The target was lymphocyte function-associated antigen 3-like isoform X1 from Salvelinus namaycush.

Target sequence, possibly a single domain of the protein: MAVSFFWKVTIPFLAYFAVEVTGEQQYGGLGGEITLTPKVSGQPEDILWTYNGNKVVEFDGSQNVEYGRYKGRTILDWGSGALTIKGLTDADSGPYELETVVKGKLQYSHHEVDVIDDVVQPSVTCVVNNTTPENMDRTLLCSADLQPLTQFIWRSPGGSESPGLELFIPGGENQDSENQESVYTCVVKNPVSENCIVHPEGLLHW

Starting minibinder, 71 residues: SKEEKQVNNFRSKFNRIKAGYEAGETEDALALIKFRIRQAKDALKRYEDEKEKARLEALIAEMEAFLAKIQ

In silico complex, binder last:
């Protein structure tokens, strides 16, 4: 009795969360393209994609029709129902739904699209905190436009990585060598793009 | 023509719905006939060939009569 009760409660709760977890959100780059791949259980006979309840593209088994501002901007894969939208704009962000007939039954697939800008190349400022010519502590400051979903990573010589906009370099860490790889790289990325800048050429010894 | 082919396809899909209904698939037939009527009416808005337009109008009337029968 108690075992079956817990089992019943656990199963619905688990299934609910698994269906609604993050895999349903997709990001597209502004001016780029995105492909929405529906989960269908067979060969689609008919395909209707809508955006916010308005038709995007429709396939009736023989003809393909694009609607409104999506005219000339879509590729519909008739075998899978997958929709590619080209030339993305902010107006393309939002909910998309597939309605399809598979094996004589209606099926639905839901997709959330968020169109975001490419990251721009960051800039670097180097602050020297030590007045002695033999050792100089340095702080590298990476500066970039504030955008949502943006991550910053410093890459040091040798490949180590440090998250964040600032990188502290203690005096003596790279100062005493003829270091041909004295390149520090600030990497900025979001879900659709990546950009970087290297620390200015050469480390000068005092 | 593309319109002629489309009307033929609509008729074929309607015939499959009727066959499924006769075989006892009544819930599926009801859902599908409503979907097909909506699809055909939307397509009709774009028809230019008067012969094919009349053919599709007649088919829609047949589908509506079938829906009324099985509801």
């Amino acid at each position: 009795m108690a075992v079956s009760f817990f089992w019943k409660v656990t199963i619905p709760f688990l299934a609910y969360f698994a269906v609604e977890v993050t895999g349903e959100q997709q990001y597209g780059g502004l001016g780029g393209e995105i492909t929405l791949t529906p989960k269908v259980s067979g060969q689609p006979e008919d395909i209707l994609w809508t955006y916010n309840g308005n038709k995007v593209v429709e396939f009736d088994g023989s003809q393909n029709v694009e609607y409104g501002r999506y005219k000339g901007r879509t590729i519909l894969d008739w075998g899978s129902g997958a929709l590619t939208i080209k030339g993305l704009t902010d107006a393309d962000s939002g909910p998309y739904e597939l309605e399809t007939v598979v094996k004589g039954k209606l099926q639905y697939s839901h997709h959330e699209v968020d169109v975001i800008d490419d990251v721009v190349q960051p800039s670097v400022t180097c602050v020297v905190n030590n007045t002695t010519p033999e050792n100089m502590d340095r702080t590298l400051l990476c500066s970039a436009d504030l955008q949502p979903l943006t991550q910053f990573i410093w890459r040091s010589p040798g490949g180590s990585e440090s998250p964040g906009l600032e990188l502290f370099i203690p005096g003596g860490e790279n100062q005493d060598s003829e270091n041909q790889e004295s390149v520090y790289t600030c990497v900025v990325k979001n879900p659709v793009s990546e950009n970087c800048i290297v620390h200015p050429e050469g480390l000068l010894h005092w | 023509s593309k319109e002629e082919k489309q009307v033929n396809n609509f008729r074929s899909k309607f015939n499959r719905i009727k066959a499924g209904y006769e075989a006892g698939e009544t819930e599926d037939a009801l859902a599908l006939i409503k979907f097909r009527i909506r699809q055909a009416k939307d397509a009709l808005k774009r028809y230019e060939d008067e012969k094919e337009k009349a053919r599709l109008e007649a088919l829609i009337a047949e589908m509506e009569a079938f829906l009324a029968k099985i509801q």

All structures and changes in binding were computed predictions, and none was measured.

The first mutant carried R36→Q in binder helix 2, where the arginine had formed a salt bridge with target D46. Scoring against the target placed its predicted binding far above that of the starting design. Q36 only grazed target D46, and binder Q39 moved its hydrogen bonding from that aspartate to target K55 and E58. Binder R16 lost its salt bridge with target E45, while binder R46 approached the like-charged target K55. The smaller, neutral side chain may have let Q39 reach better partners. This mutant became the reference, the best design so far and the base for further substitutions.

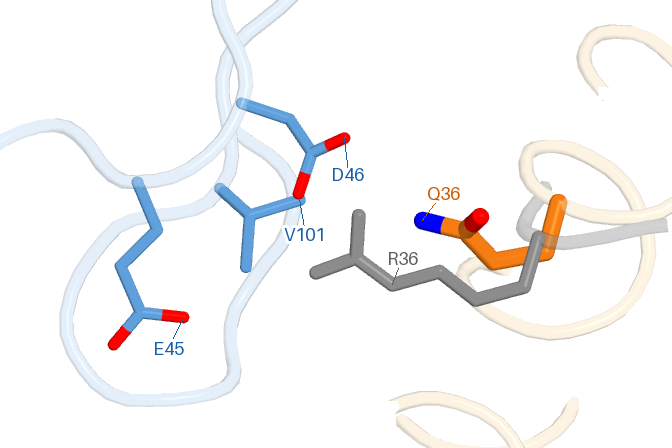
Binder R36→Q near target E45, D46 and V101, with the old side chain gray, the new one orange and target residues blue. The close-ups each come from a single predicted structure, whose polar contacts are dashed; the description keeps to bonds found in a majority of the models.

R16→K and G20→L were made together in binder helix 1. R16 had brushed target E45, and G20 had no lasting contact. The mutant was classified as affinity-enhancing in the prediction. K16 held no steady contact, and L20 lightly touched target G104, in a loop. These sparse contacts did not explain the gain, and neither substitution could be credited alone. Both were carried into the new reference.

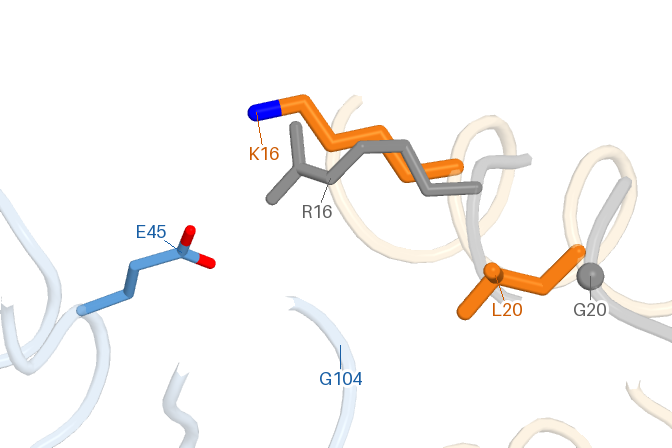
Binder R16→K and G20→L with target E45 and G104.

F35→M replaced a helix 2 ring that had rested against target strand residues D46, E99, V101 and L106. The modelled grip on the target loosened greatly, and the mutant was set aside. M35 kept only the packing with L106. Binder D28 stopped packing against target K105, binder Q39 lost its hydrogen bond to target E58, and binder D42 gained packing with target K55. A flexible methionine, though hydrophobic, probably could not cover the surface spanned by the broad ring.

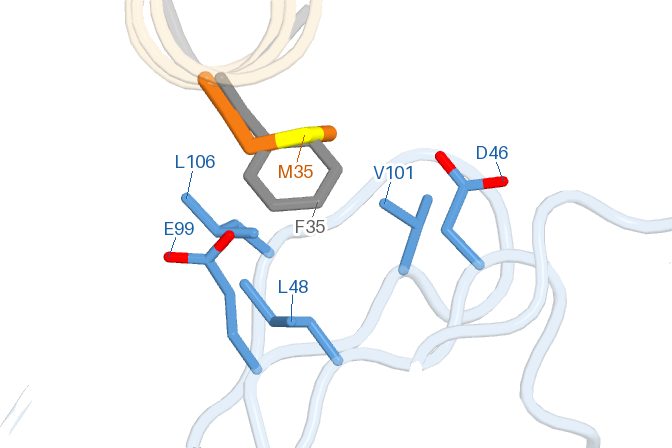
Binder F35→M with target D46, L48, E99, V101 and L106.

R38→E reversed the charge of a helix 2 residue that had made a salt bridge with target E99. It yielded a binder predicted to grip far less firmly than the reference, which was retained. The complex could not be modelled reliably, so the new contacts were unknown. Loss of the ion pair was a likely cause, perhaps compounded by repulsion between the glutamates.

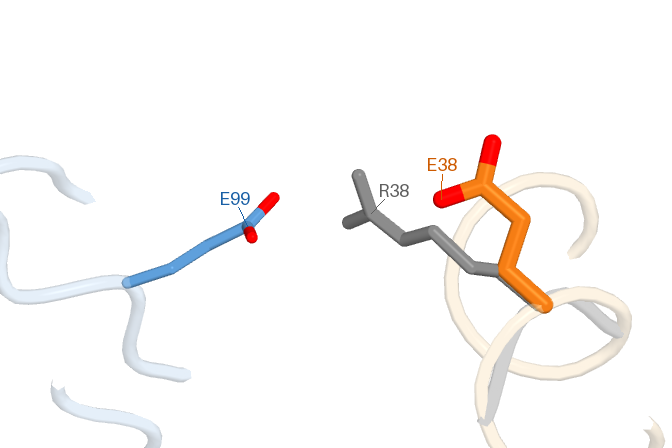
Binder R38→E laid onto the reference pose, beside target E99.

Q39→R changed the helix 2 glutamine that had hydrogen-bonded to target K55 and E58. Applied to the reference, it strongly disfavored predicted binding and was dropped. R39 packed against target D46 and formed salt bridges with D46 and E58, while binder N9 lost its hydrogen bond to the backbone of target D60. An amide can accept a hydrogen bond from lysine while donating one to glutamate. Arginine's side chain only donates, which may be why its new salt bridges did not compensate.

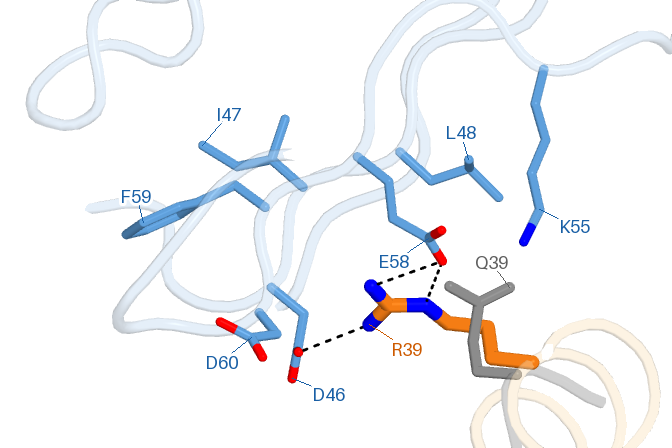
Binder Q39→R among target D46, I47, L48, K55, E58, F59 and D60.

D42→E and R46→K preserved both charges in helix 2. Binder D42 had formed a salt bridge with target K55 close to the acidic E58. Binder R46, near that same lysine, had packed against and hydrogen-bonded to target Y67. Scoring put the pair far below the reference in predicted binding, and neither was kept. E42 had no stable contact, K46 only skimmed Y67, and binder Q39 lost its bond to K55. Side-chain length and shape apparently mattered beyond charge at one or both positions.

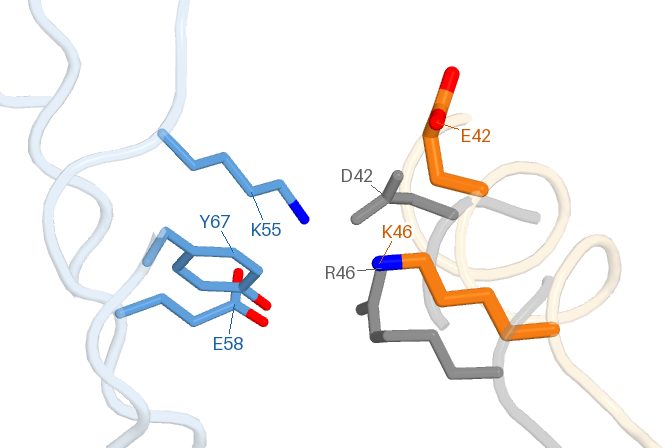
Binder D42→E and R46→K with target K55, E58 and Y67.

Q39→Y put an aromatic ring in place of the binder amide linking target K55 and E58. The computed classification was strongly affinity-reducing, so Q39 stayed. No dependable binding pose emerged. Like arginine, tyrosine is larger than glutamine and may have been unable to reproduce its hydrogen bonds in the space available.

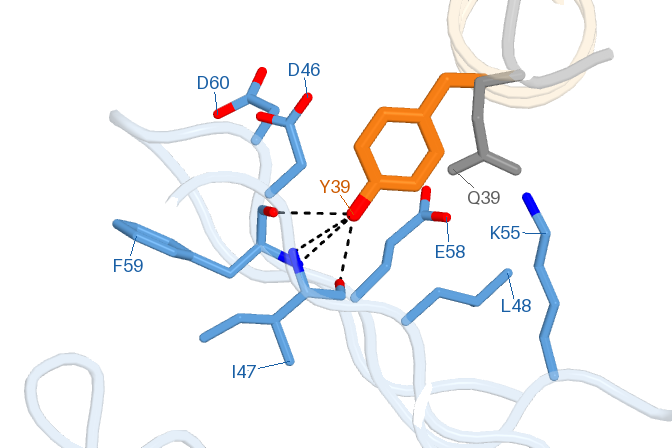
Binder Q39→Y among target D46, I47, L48, K55, E58, F59 and D60.

R38→I exchanged the binder's salt-bridge partner for target E99 for a branched hydrocarbon. The predicted grip loosened sharply, and the reference stood. The mutant's placement on the target was uncertain. Because isoleucine introduced no negative charge, the result suggested that losing the long, positive arginine was costly even without repulsion.

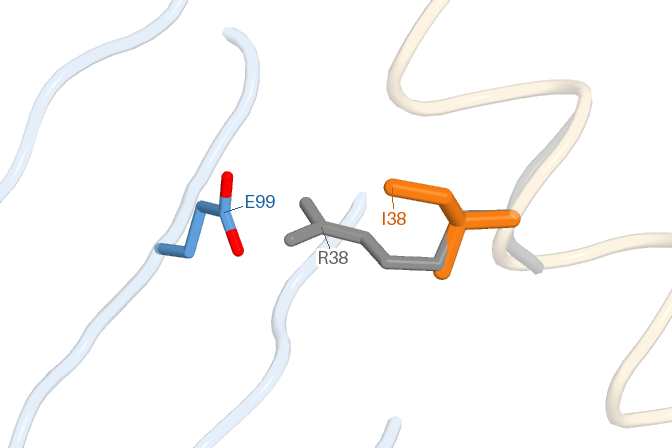
Binder R38→I laid onto the reference pose, beside target E99.

D28→N and D42→Y replaced two aspartates of helix 2. Binder D28 had both packed and formed a salt bridge with target K105, and binder D42 had paired with target K55. Together they yielded a binder expected to hold the target far less firmly than the reference, and it was discarded. No trustworthy arrangement of the complex was found. Removing the charge partners of the lysines was a plausible cause, as was the bulk of tyrosine, but the effects could not be separated.

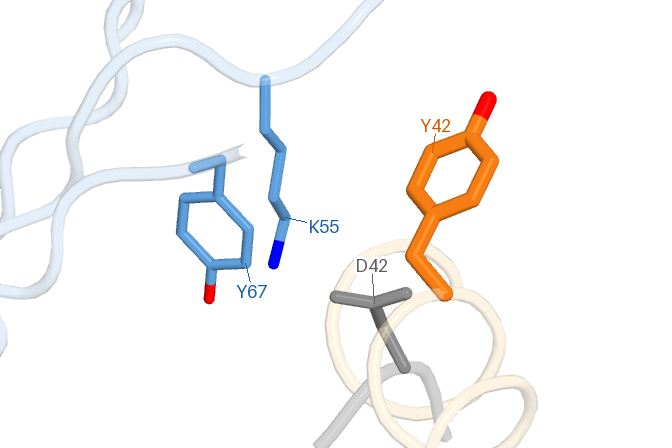
Binder D42→Y with target K55 and Y67.

N9→R in helix 1 was combined with A31→Y in helix 2. Binder N9 had hydrogen-bonded to the backbone of target loop residue D60, and binder A31 had just reached target L106. Applied to the reference, the pair heavily disfavored modelled binding and was not adopted. The pose was too uncertain to assign contacts. Either larger side chain might have crowded the interface, and the backbone bond may have been lost.

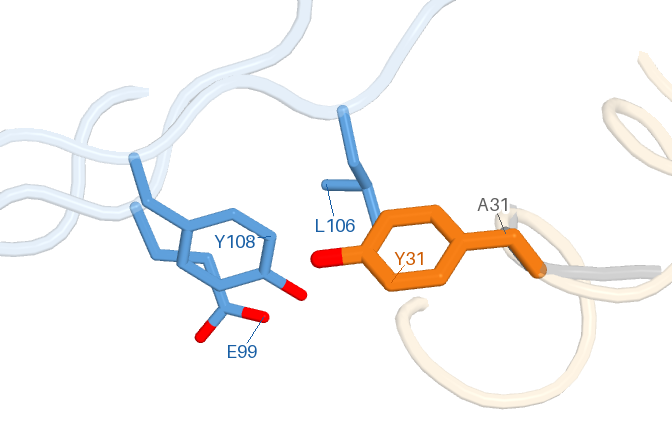
Binder A31→Y laid onto the reference pose, with target E99, L106 and Y108.

L32→N made a helix 2 position polar where leucine had lain against target V101 and G104. Scoring placed its predicted binding far below the reference, so L32 remained. N32 still packed with V101 and added a hydrogen bond to the G104 backbone, but binder D28 lost its salt bridge with target K105. The new bond probably did not repay that loss and the cost of taking an amide out of water beside valine.

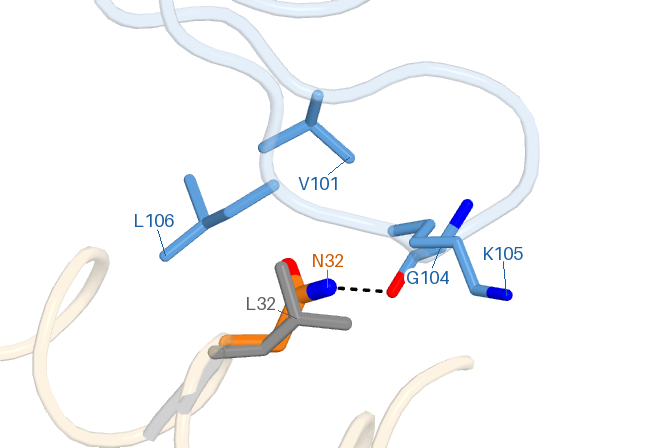
Binder L32→N with target V101, G104, K105 and L106.

A31→D added a charge where the binder's alanine had made glancing contact with target L106. The predicted classification was about affinity-neutral, and the reference kept its alanine. D31 touched L106 just as lightly. The position seemed peripheral enough to accept a small charged residue without benefiting from it.

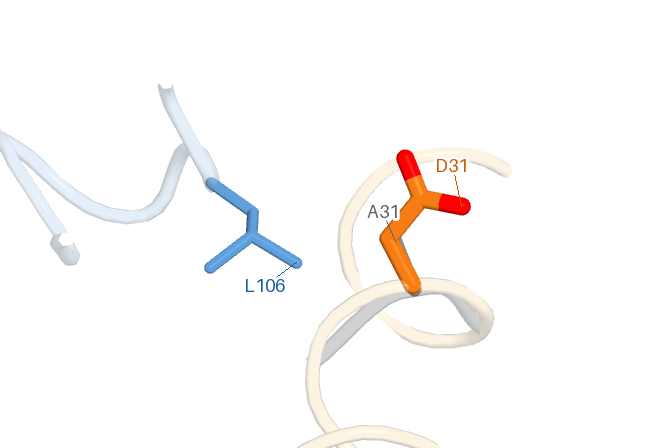
Binder A31→D beside target L106.

F35→E placed a carboxylate where the binder's ring had covered target D46, E99, V101 and L106. The computed grip slackened greatly, and the substitution was rejected. The model gave no reliable pose. As with methionine, the ring's packing was probably missed, and a negative charge would also be expected to suit this acidic and hydrophobic patch poorly.

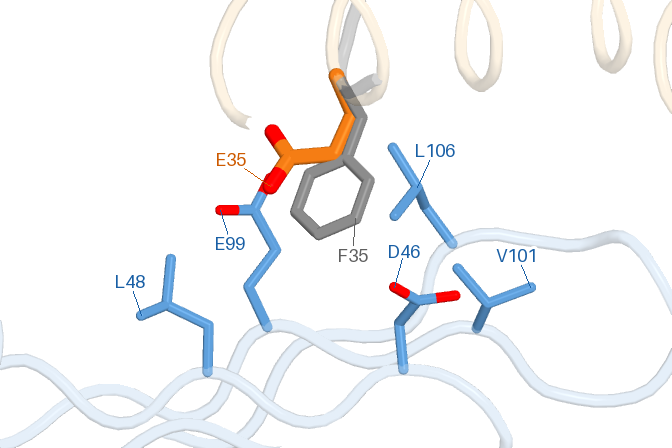
Binder F35→E laid onto the reference pose, with target D46, L48, E99, V101 and L106.

L32→M came with Q36→P. Binder L32 had nestled against target V101 and G104, while binder Q36 had scarcely met target D46. The pair yielded a binder predicted to grip much less firmly than the reference and went no further. Its contacts could not be established. Proline lacks the backbone NH needed for helical hydrogen bonding and may have distorted helix 2, although methionine could also have contributed.

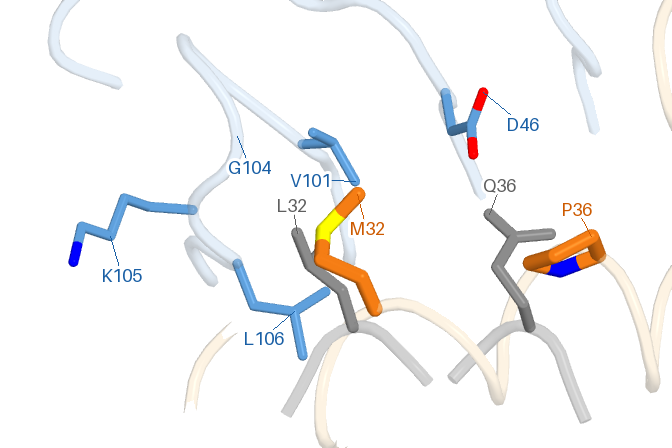
Binder L32→M and Q36→P with target D46, V101, G104, K105 and L106.

L32→T and Q39→L altered the binder leucine next to target V101 and G104 and the glutamine bonded to target K55 and E58. Applied to the reference, they strongly disfavored computed binding and were left out. T32 packed with V101 and hydrogen-bonded to the G104 backbone, while L39 leaned on target D46. Binder F35 gained packing with target L48, and binder R46 gained a salt bridge with target E58 and packing with V65. Binder N9 lost its bond to the target D60 backbone. The added contacts apparently could not make up for losing the leucine, the amide or both.

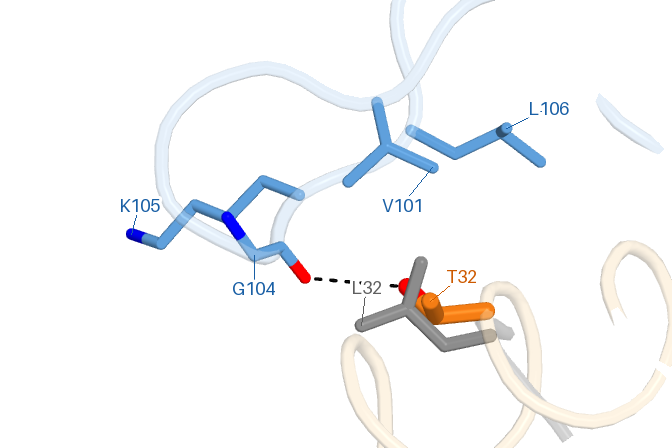
Binder L32→T with target V101, G104, K105 and L106.

L32→V shortened the binder side chain touching target V101 and G104, and R38→L removed the charge paired with target E99. Scoring left the mutant far below the reference in expected affinity, and it was not retained. No convincing pose was obtained. The result agreed with the other replacements of R38, so it did not reveal whether valine alone would be tolerated at position 32.

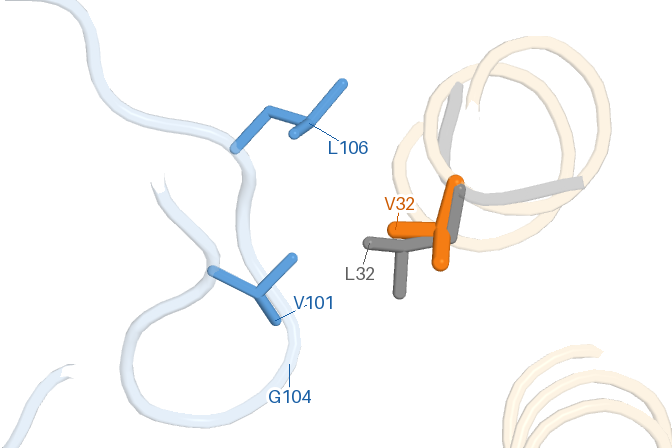
Binder L32→V laid onto the reference pose, with target V101, G104 and L106.

Q6→R and K13→N shifted a positive charge along helix 1. Binder Q6 had grazed target D60 and Q63. Binder K13 had packed and formed a salt bridge with target D46, and had hydrogen-bonded to the D60 backbone. The prediction classed the mutant as strongly affinity-reducing, leaving the reference unchanged. R6 formed salt bridges with target E58 and D60 but sat near the positive K55, and N13 made only a hydrogen bond to D46. Binder D28 lost its packing with target K105, and binder D42 no longer lay close to E58. Losing lysine's reach and charge may have outweighed the new bridges, though neither substitution was tested alone.

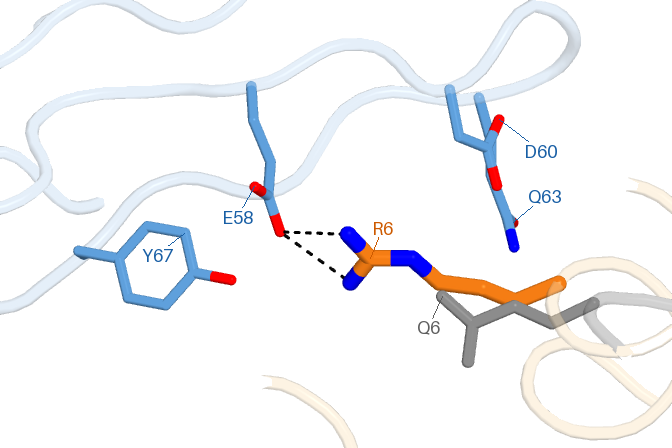
Binder Q6→R with target E58, D60, Q63 and Y67.

D28→T replaced the binder aspartate that had lain against target K105 in a salt bridge. The modelled grip loosened greatly, and D28 was kept. The mutant could not be placed with confidence. Loss of the negative charge was the likely reason, consistent with the earlier mutant containing D28→N.

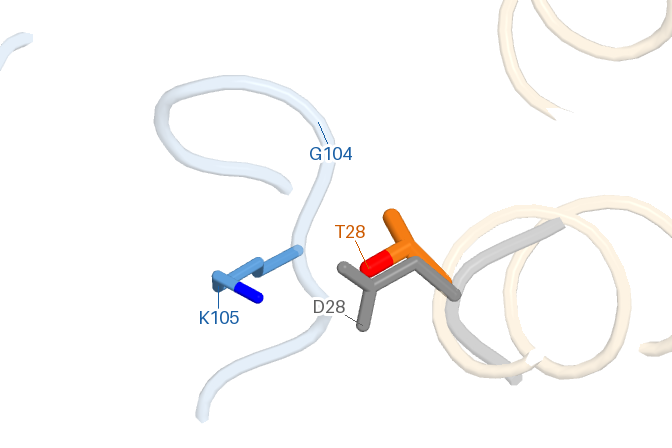
Binder D28→T laid onto the reference pose, with target G104 and K105.

The best design overall carried R36→Q, R16→K and G20→L. It was predicted to bind far better than the starting design, with a confidently modelled interface.

Final sequence: SKEEKQVNNFRSKFNKIKALYEAGETEDALALIKFQIRQAKDALKRYEDEKEKARLEALIAEMEAFLAKIQ

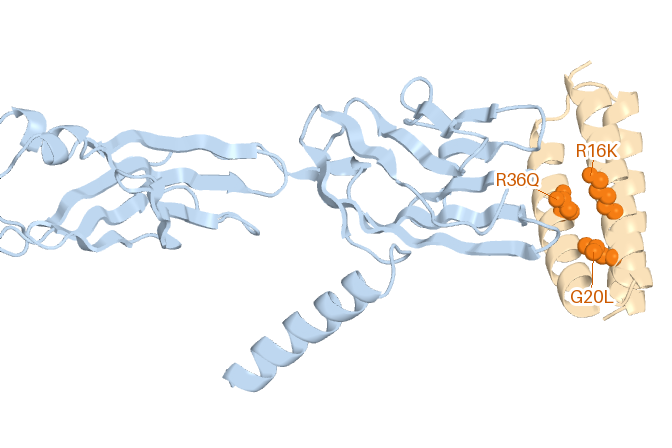
The whole final complex, with the target pale blue, the binder pale orange and side chains that differ from the start as orange spheres.

The predictions favored an interface carried mainly by binder helix 2, with an aromatic F35 across target D46, E99, V101 and L106, and a hydrophobic L32 against target V101 and G104. Around these they favored matched charges, binder D28 for target K105 and binder R38 for target E99, and the neutral amide of binder Q39 between target K55 and E58. Glutamine was preferred to arginine at binder position 36. Support came only from paired substitutions for binder D42 at target K55, R46 at target Y67, K13 at target D46 and N9 at the target D60 backbone, as well as for binder K16 with L20.

The changes to avoid, by these predictions, were removing the ring at binder position 35, neutralizing 28 or 38, making 32 polar, replacing the amide at 39 with a larger side chain, and probably putting proline within helix 2. New salt bridges or conserved charges were not enough to preserve predicted affinity when the existing fit was disturbed.